Minibinder design against an Actinomycetes transposase

The target was a transposase from Actinomycetes, or possibly one domain of it.

Target sequence: MLQIKIGPERSADPDDHLGRTALGWRPGMSEDEAWAAGRGVWKFKADRALSQNEVQIINATGTVLAVARITGISKCGDRYALEGELLRGDPRVGRPTPSPHLSRNPITYI

Starting binder sequence: DAEKFFKKLSREYYDKFDKVKGNLKEAIEVVEEFRKRVIKLIKKYPGDAEKQYYLKKFFSYLNVSLEDLKEELAKQ

Computed backbone of the complex, before any changes:
Amino acid sequence: MLQIKIGPERSADPDDHLGRTALGWRPGMSEDEAWAAGRGVWKFKADRALSQNEVQIINATGTVLAVARITGISKCGDRYALEGELLRGDPRVGRPTPSPHLSRNPITYI
Amino acid sequence: DAEKFFKKLSREYYDKFDKVKGNLKEAIEVVEEFRKRVIKLIKKYPGDAEKQYYLKKFFSYLNVSLEDLKEELAKQ
């Protein structure tokens, strides 16, 4: 399982590789919005990330915001974005992750 | 099963790639060889959802690896 922690909502750079206007998490964010915010762009090892079948996007308090099946990876400059199939309505969404952490590193393998 | 099938394929790739990873042009040739093999395998097993999943993920990895190698070569 790949885990990606996103911080509080903030403005994205105008040249964001995924074309976003905002980054991070806000209350009431949909699973689709959480997936879009969390799938990139990250500095991770492509082979290690693709050895995982699923990714969970979490907020700073350890709440699961979205779960997706990892289907691929795309290059965004010297970083990557995950491609995946969002598991809409996954029962883990809205619940605490069993693998919380306080690290500032957003990327964890659990 | 599909996981054993994929592990055998990926092992063949890494064994061959590791022998040439010190030479960017040869490394690119190995990546392109396996990209072509994966395309053929995707076409060979159209009804095998588990093989398709592993093959398409591996194809994604090979494409990114090829881009990285070509960028590195261009710096020389």
């Amino acid at each position: 399982m790949l885990q990606i922690k996103i911080g509080p909502e903030r403005s994205a750079d105008p040249d964001d590789h995924l074309g976003r206007t905002a980054l991070g998490w806000r209350p009431g964010m949909s699973e689709d919005e959480a997936w879009a915010a969390g799938r990139g762009v990250w500095k991770f090892k492509a082979d290690r990330a693709l050895s995982q079948n699923e990714v969970q996007i979490i907020n700073a308090t350890g709440t699961v915001l979205a779960v997706a099946r990892i289907t691929g990876i795309s290059k965004c400059g010297d970083r990557y974005a995950l491609e995946g199939e969002l598991l809409r309505g996954d029962p883990r969404v809205g619940r605490p992750t069993p693998s919380p952490h306080l690290s500032r590193n957003p990327i964890t393998y659990i | 099963d599909a996981e054993k099938f994929f592990k055998k394929l990926s092992r063949e790739y890494y064994d061959k790639f590791d022998k040439v990873k010190g030479n960017l042009k040869e490394a690119i040739e190995v990546v392109e060889e396996f990209r072509k093999r994966v395309i053929k395998l995707i076409k060979k097993y159209p009804g095998d959802a588990e093989k398709q999943y592993y093959l398409k993920k591996f194809f994604s990895y090979l494409n990114v690896s090829l881009e990285d190698l070509k960028e590195e070569l261009a710096k020389q």

All structures here were computed, and each reported effect came from a model's assessment of the interface, not from an experiment.

The first candidate swapped Y to R at position 53, in the binder's third helix, and its predicted affinity for the target fell sharply. Y53 had rested against target R69, I70 and T71 and hydrogen-bonded to the I70 backbone. With arginine, the model could not place the binder reliably. Trading an aromatic ring for a positive charge beside target R69 may have been unfavorable. The starting design remained the running best.

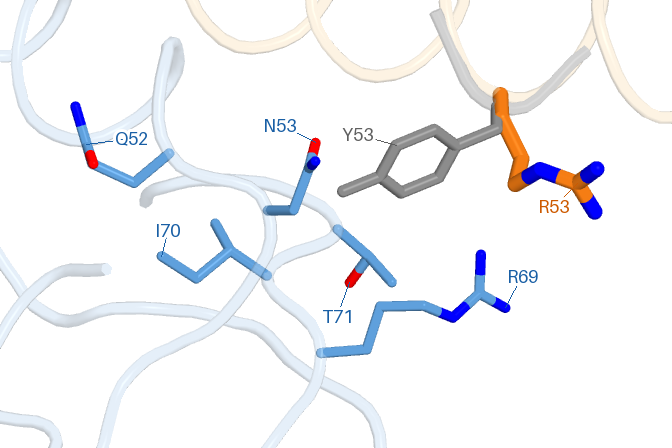
Y to R at binder position 53, with the old side chain in gray, the new one in orange, and target residues including R69, I70 and T71 in blue. These views use one predicted model apiece and draw its polar contacts as dashes; the text counts only contacts that most of the models share.

Swapping E to A at position 67, further along that helix, appeared in the model to improve binding. E67 had lain against target K75 without forming a salt bridge, and alanine kept the contact. Binder D68 and E71 already paired with that lysine, so another acid may have been dispensable, and alanine suits a helix well. This candidate became the running best.

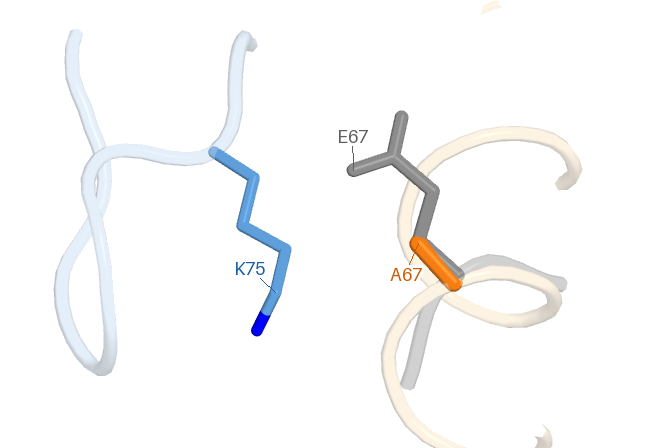
E to A at binder position 67, with target K75.

Once D to S at position 1 and Y to R at position 53 were made, the binder was predicted to grip the target far more loosely than the running best did. D1, at the binder's tip, had made no lasting target contact, whereas Y53 had lain along target R69 to T71. No dependable pose emerged, as with R53 alone, making that swap the likelier cause. Neither was kept.

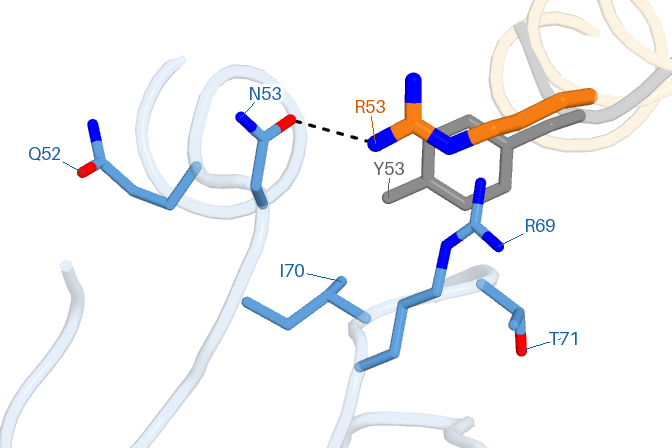
Y to R at binder position 53, near target R69, I70 and T71.

Per the model, K to F at position 57 with V to I at position 64 probably impaired recognition of the target severely. Both sit in the third helix. K57 had hydrogen-bonded to target N53 and the backbones of L50 and Q52 while leaning on L50, I70 and T71. V64 had nestled against target I73, S74 and Y80. Phenylalanine cannot donate those bonds, and isoleucine adds bulk, so either could have contributed to the lack of a reliable pose. Both were dropped.

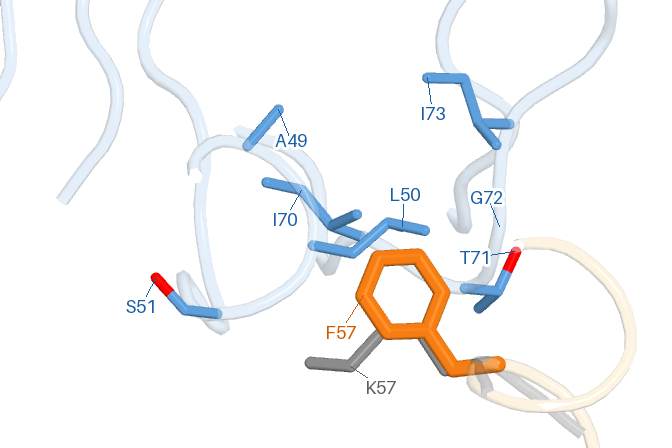
K to F at binder position 57, overlaid on the earlier design's pose, near target L50, I70 and T71.

With K to Y at position 57 and Y to V at position 61, computed affinity fell steeply. Binder Y61, a helical turn beyond K57, had covered target A46, D47 and L50, and the model found no convincing placement for the variant. Valine would probably cover less of that patch, and a rigid tyrosine could hardly copy lysine's bonding pattern, but the two effects could not be separated. The running best stood.

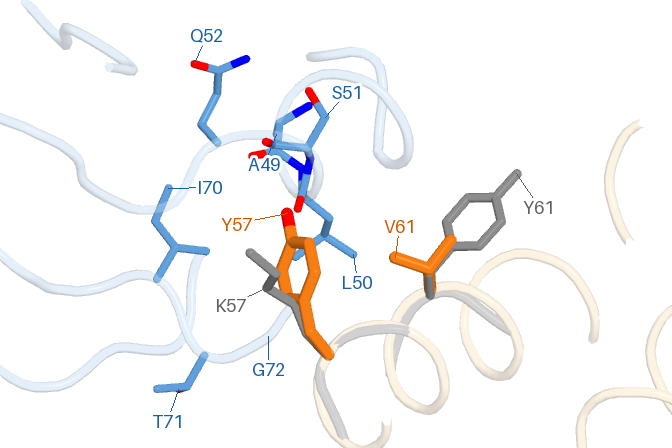
K to Y at binder position 57 and Y to V at position 61, overlaid on the earlier design's pose, with target residues including L50, Q52 and I70.

Swapping E to D at position 50 and K to N at position 57 appeared in the prediction to impair binding greatly. Binder E50, in the third helix, had only grazed target R69. The variant had no trustworthy pose. Asparagine can donate hydrogen bonds, but it is uncharged and may have been too short to reach the partners of K57, although the shorter acid could also have mattered. Both swaps were discarded.

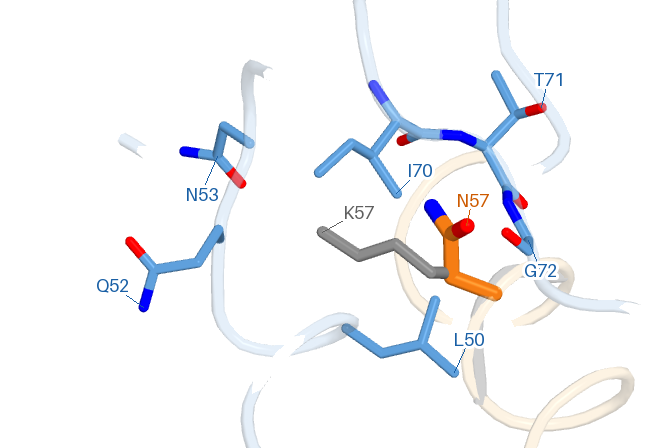
K to N at binder position 57, overlaid on the earlier design's pose, near target L50, Q52 and N53.

Once Y to R at position 53 was made by itself on the running best, the modelled grip was much looser. The tyrosine's contacts with target R69, I70 and T71 again gave way to an uncertain placement. Having A67 in the binder did not rescue the swap, and Y53 stayed.

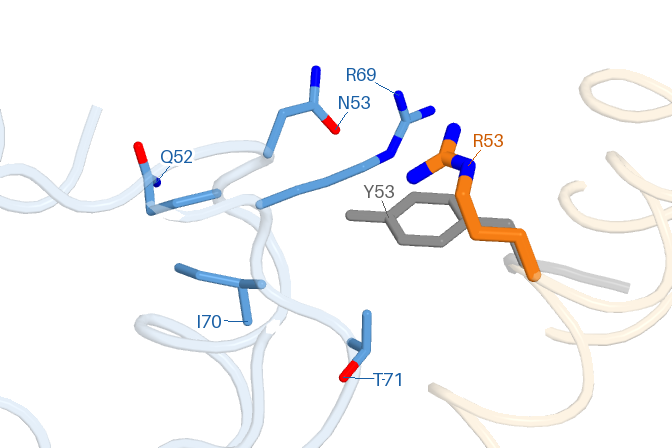
Y to R at binder position 53, beside the target stretch from R69 to T71.

Per the model, S to T at position 60 probably did heavy damage to recognition of the target. From the third helix, S60 had sat against target G72 and hydrogen-bonded to the I73 backbone. Threonine keeps the hydroxyl, yet the binder could no longer be placed with confidence. Glycine lets a partner come very close, so there may have been no room for the extra methyl group. Serine was retained.

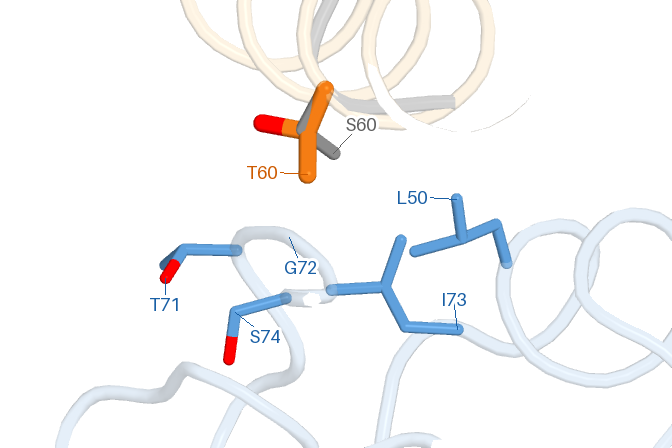
S to T at binder position 60, overlaid on the earlier design's pose, near target G72 and I73.

With S to T at position 10 and Y to F at position 14, both in the first helix, predicted affinity rose. S10 had made no lasting target contact, and Y14 had just brushed target D47. Afterward T10 lightly touched target L50, while F14 settled against D47 and L50. Binder F6 and F58 also gained contact with L50. A more hydrophobic surround for that leucine plausibly explained the gain, though neither swap was tested alone. Both entered the running best.

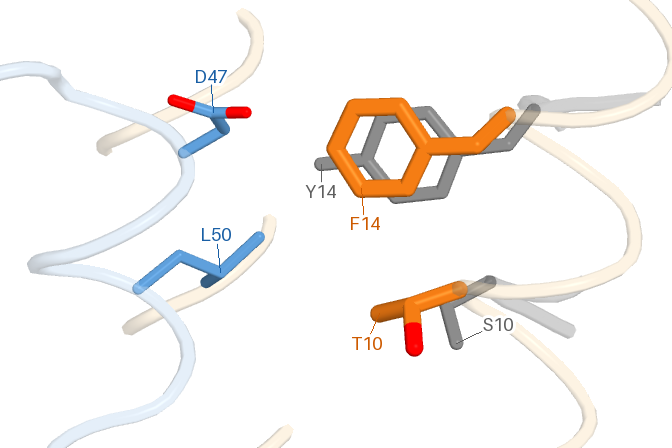
Y to F at binder position 14 and S to T at position 10, with target D47 and L50.

Swapping K to R at position 8 and N to D at position 23 appeared to have little effect on modelled binding. These sites, in the first helix and the loop after it, had no steady contact with the target before or after, which fit the outcome. The swaps were not carried forward.

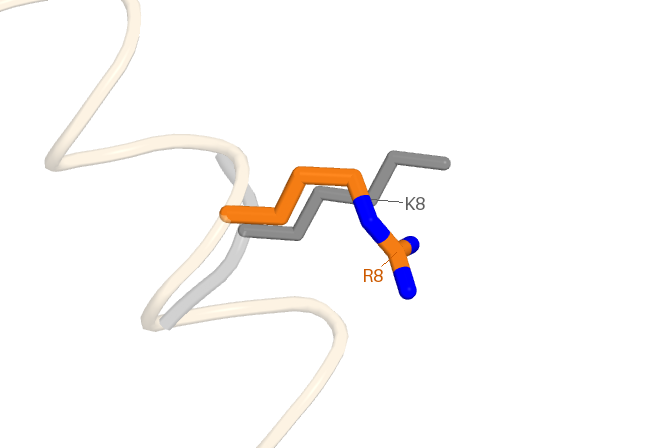
K to R at binder position 8, with no target residue close enough to draw.

Once D to K at position 15 and A to K at position 49 were made, the binder was expected to grip the target more tightly than the running best did. Neither site, in the first and third helices respectively, held a steady target contact with either residue, so the contacts did not explain the gain. The pair was adopted into the running best.

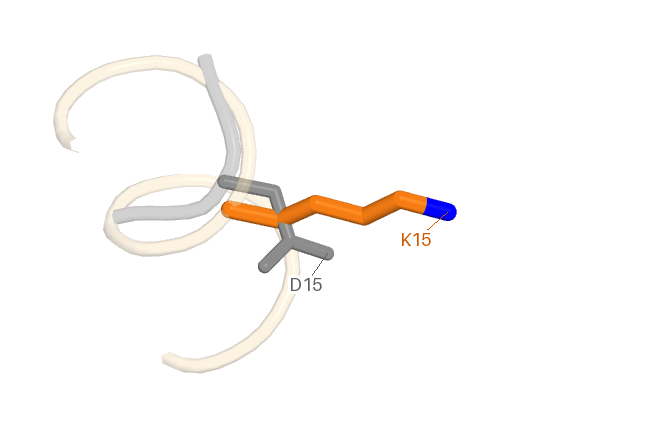
D to K at binder position 15, with no target residue near enough to show.

Per the model, Y to R at position 53 on this updated binder probably weakened recognition of the target greatly. This time a pose was available. R53 still touched target R69, putting like charges close together, but it lacked the tyrosine's contacts with I70 and T71 and its backbone hydrogen bond. Binder K57 also lost its bond to target N53. Repulsion and poorer packing may both have contributed, and the swap was rejected.

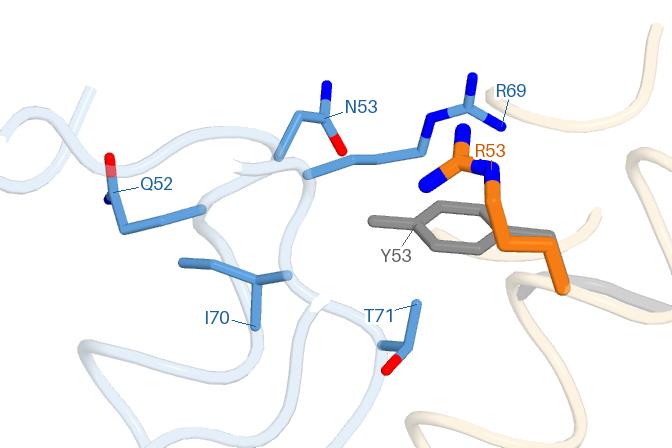
Y to R at binder position 53, with target N53, R69, I70 and T71 among the residues drawn.

With D to Q at position 68, late in the third helix, computed affinity dropped sharply. D68 had lain against target K75, formed a salt bridge with it and hydrogen-bonded to target Y80. The glutamine variant could not be placed reliably. A longer, neutral side chain cannot form the salt bridge and may also have fitted poorly. The running best kept D68.

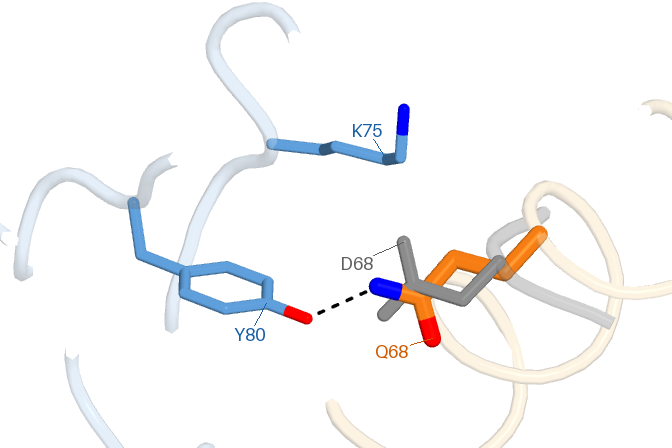
D to Q at binder position 68, with target K75 and Y80.

Swapping E to K at position 26 appeared to leave predicted binding about the same. Neither residue at this site in the second helix engaged the target steadily, which probably explained why a charge reversal was tolerated. The running best was unchanged.

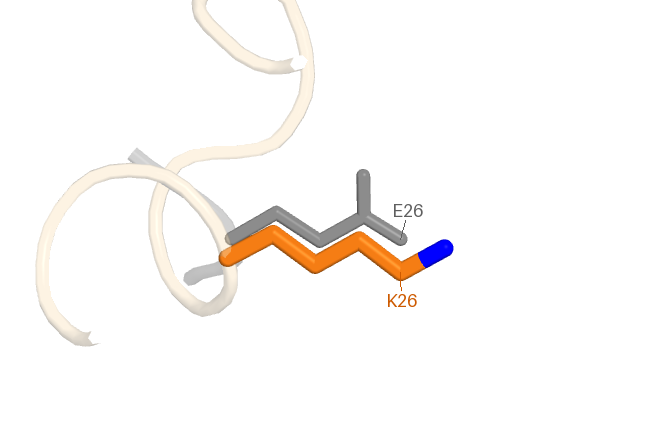
E to K at binder position 26, with no target residue in drawing range.

Once K to A at position 4 and E to K at position 26 were made together, the binder was predicted to hold the target about as tightly as the running best did. Position 4, in the first helix, likewise had no lasting target contact before or after. Neither swap was taken up.

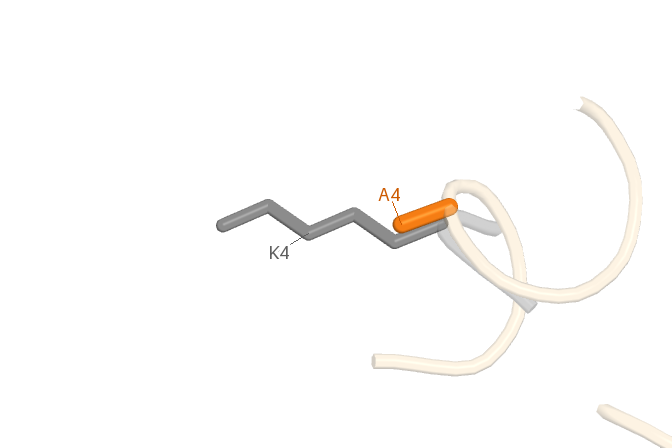
K to A at binder position 4, with no target residue close enough to appear.

Per the model, V to A at position 31 with Y to R at position 53 probably left recognition of the target intact. Position 31, in the second helix, made no steady target contact either way. R53 again sat against the like-charged target R69 and gave up the contacts with I70 and T71. The salt bridge from binder E50 to R69 and the bond from binder K57 to target N53 were also lost. The contacts did not explain why this candidate held up when the earlier R53 candidates had not. A31 may have compensated indirectly, but it was never tested alone. The running best stayed as it was.

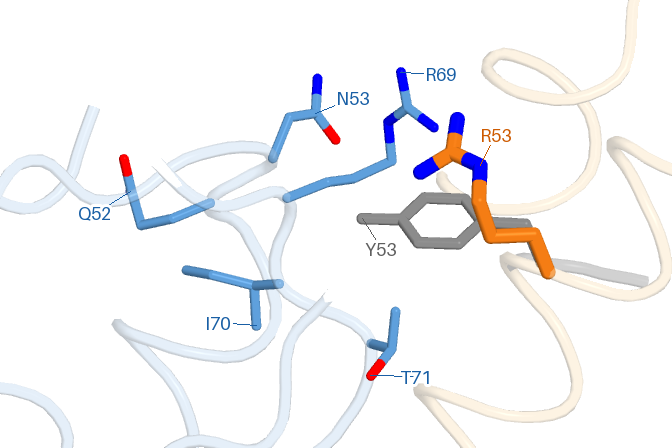
Y to R at binder position 53, near target Q52, N53, R69, I70 and T71.

With F to I at position 6 and D to E at position 68, predicted affinity fell a long way. F6 had rested on target L50, but I6 made no steady contact, and binder F14 and F58 lost that leucine too. E68 touched target K75 and Y80 and kept the hydrogen bond to Y80, but formed no salt bridge despite its charge. Binder S60 lost its packing against target G72, while Y53 gained a hydrogen bond to the backbone of target N53. The loss could have come from either swap or both, and neither was kept.

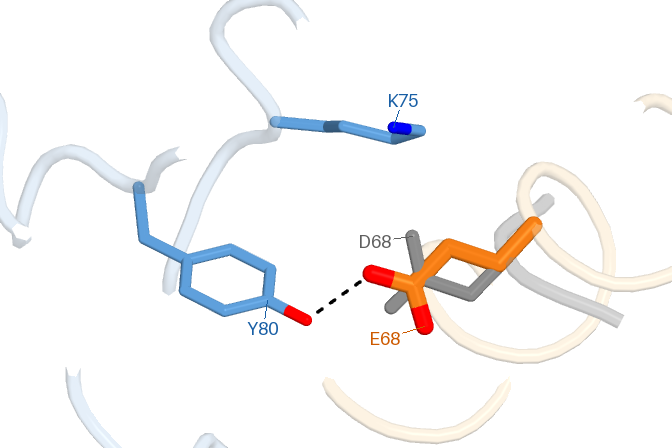
D to E at binder position 68, with target K75 and Y80.

The best design overall carried E to A at position 67, S to T at position 10, Y to F at position 14, D to K at position 15 and A to K at position 49. It was predicted to bind far better than the starting design, with a confidently modelled interface.

Final binder sequence: DAEKFFKKLTREYFKKFDKVKGNLKEAIEVVEEFRKRVIKLIKKYPGDKEKQYYLKKFFSYLNVSLADLKEELAKQ

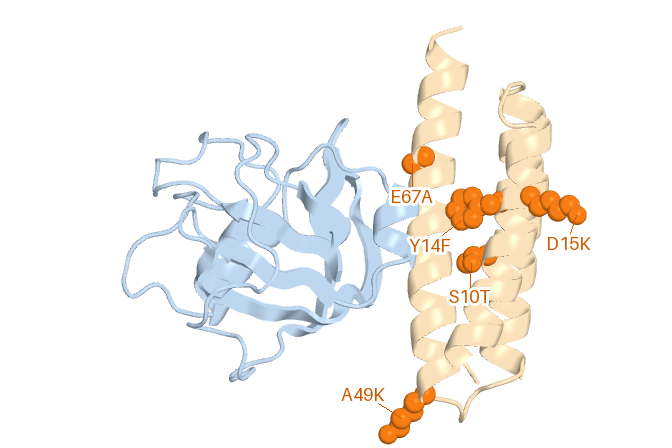
The whole final complex, with the target in pale blue, the binder in pale orange and side chains that differ from the start as orange spheres.

Overall, the predictions favored a binder whose third helix lay along the target strand residues from R69 to K75. At one end they preferred aromatic Y53 on target R69, I70 and T71, with binder E50 pairing with R69. In the middle they favored the long, hydrogen-bonding K57 toward target L50, Q52 and N53, a small S60 against target G72 and I73, and V64 against target I73, S74 and Y80. At the other end, binder D68 and E71 paired with target K75, and alanine did better than glutamate at position 67. Around target L50, the favored surface was aromatic, formed by binder F6, F14, F58 and Y61.

The predictions argued against extra bulk at position 60, glutamine at position 68, and arginine at position 53, which was tolerated only alongside A31. Every replacement of K57 also fared badly, as did those of F6, Y61 and V64 and glutamate at position 68, though each came with a second swap. Candidates that changed only residues away from the target were mostly neutral, apart from the unexplained predicted gain with K15 and K49.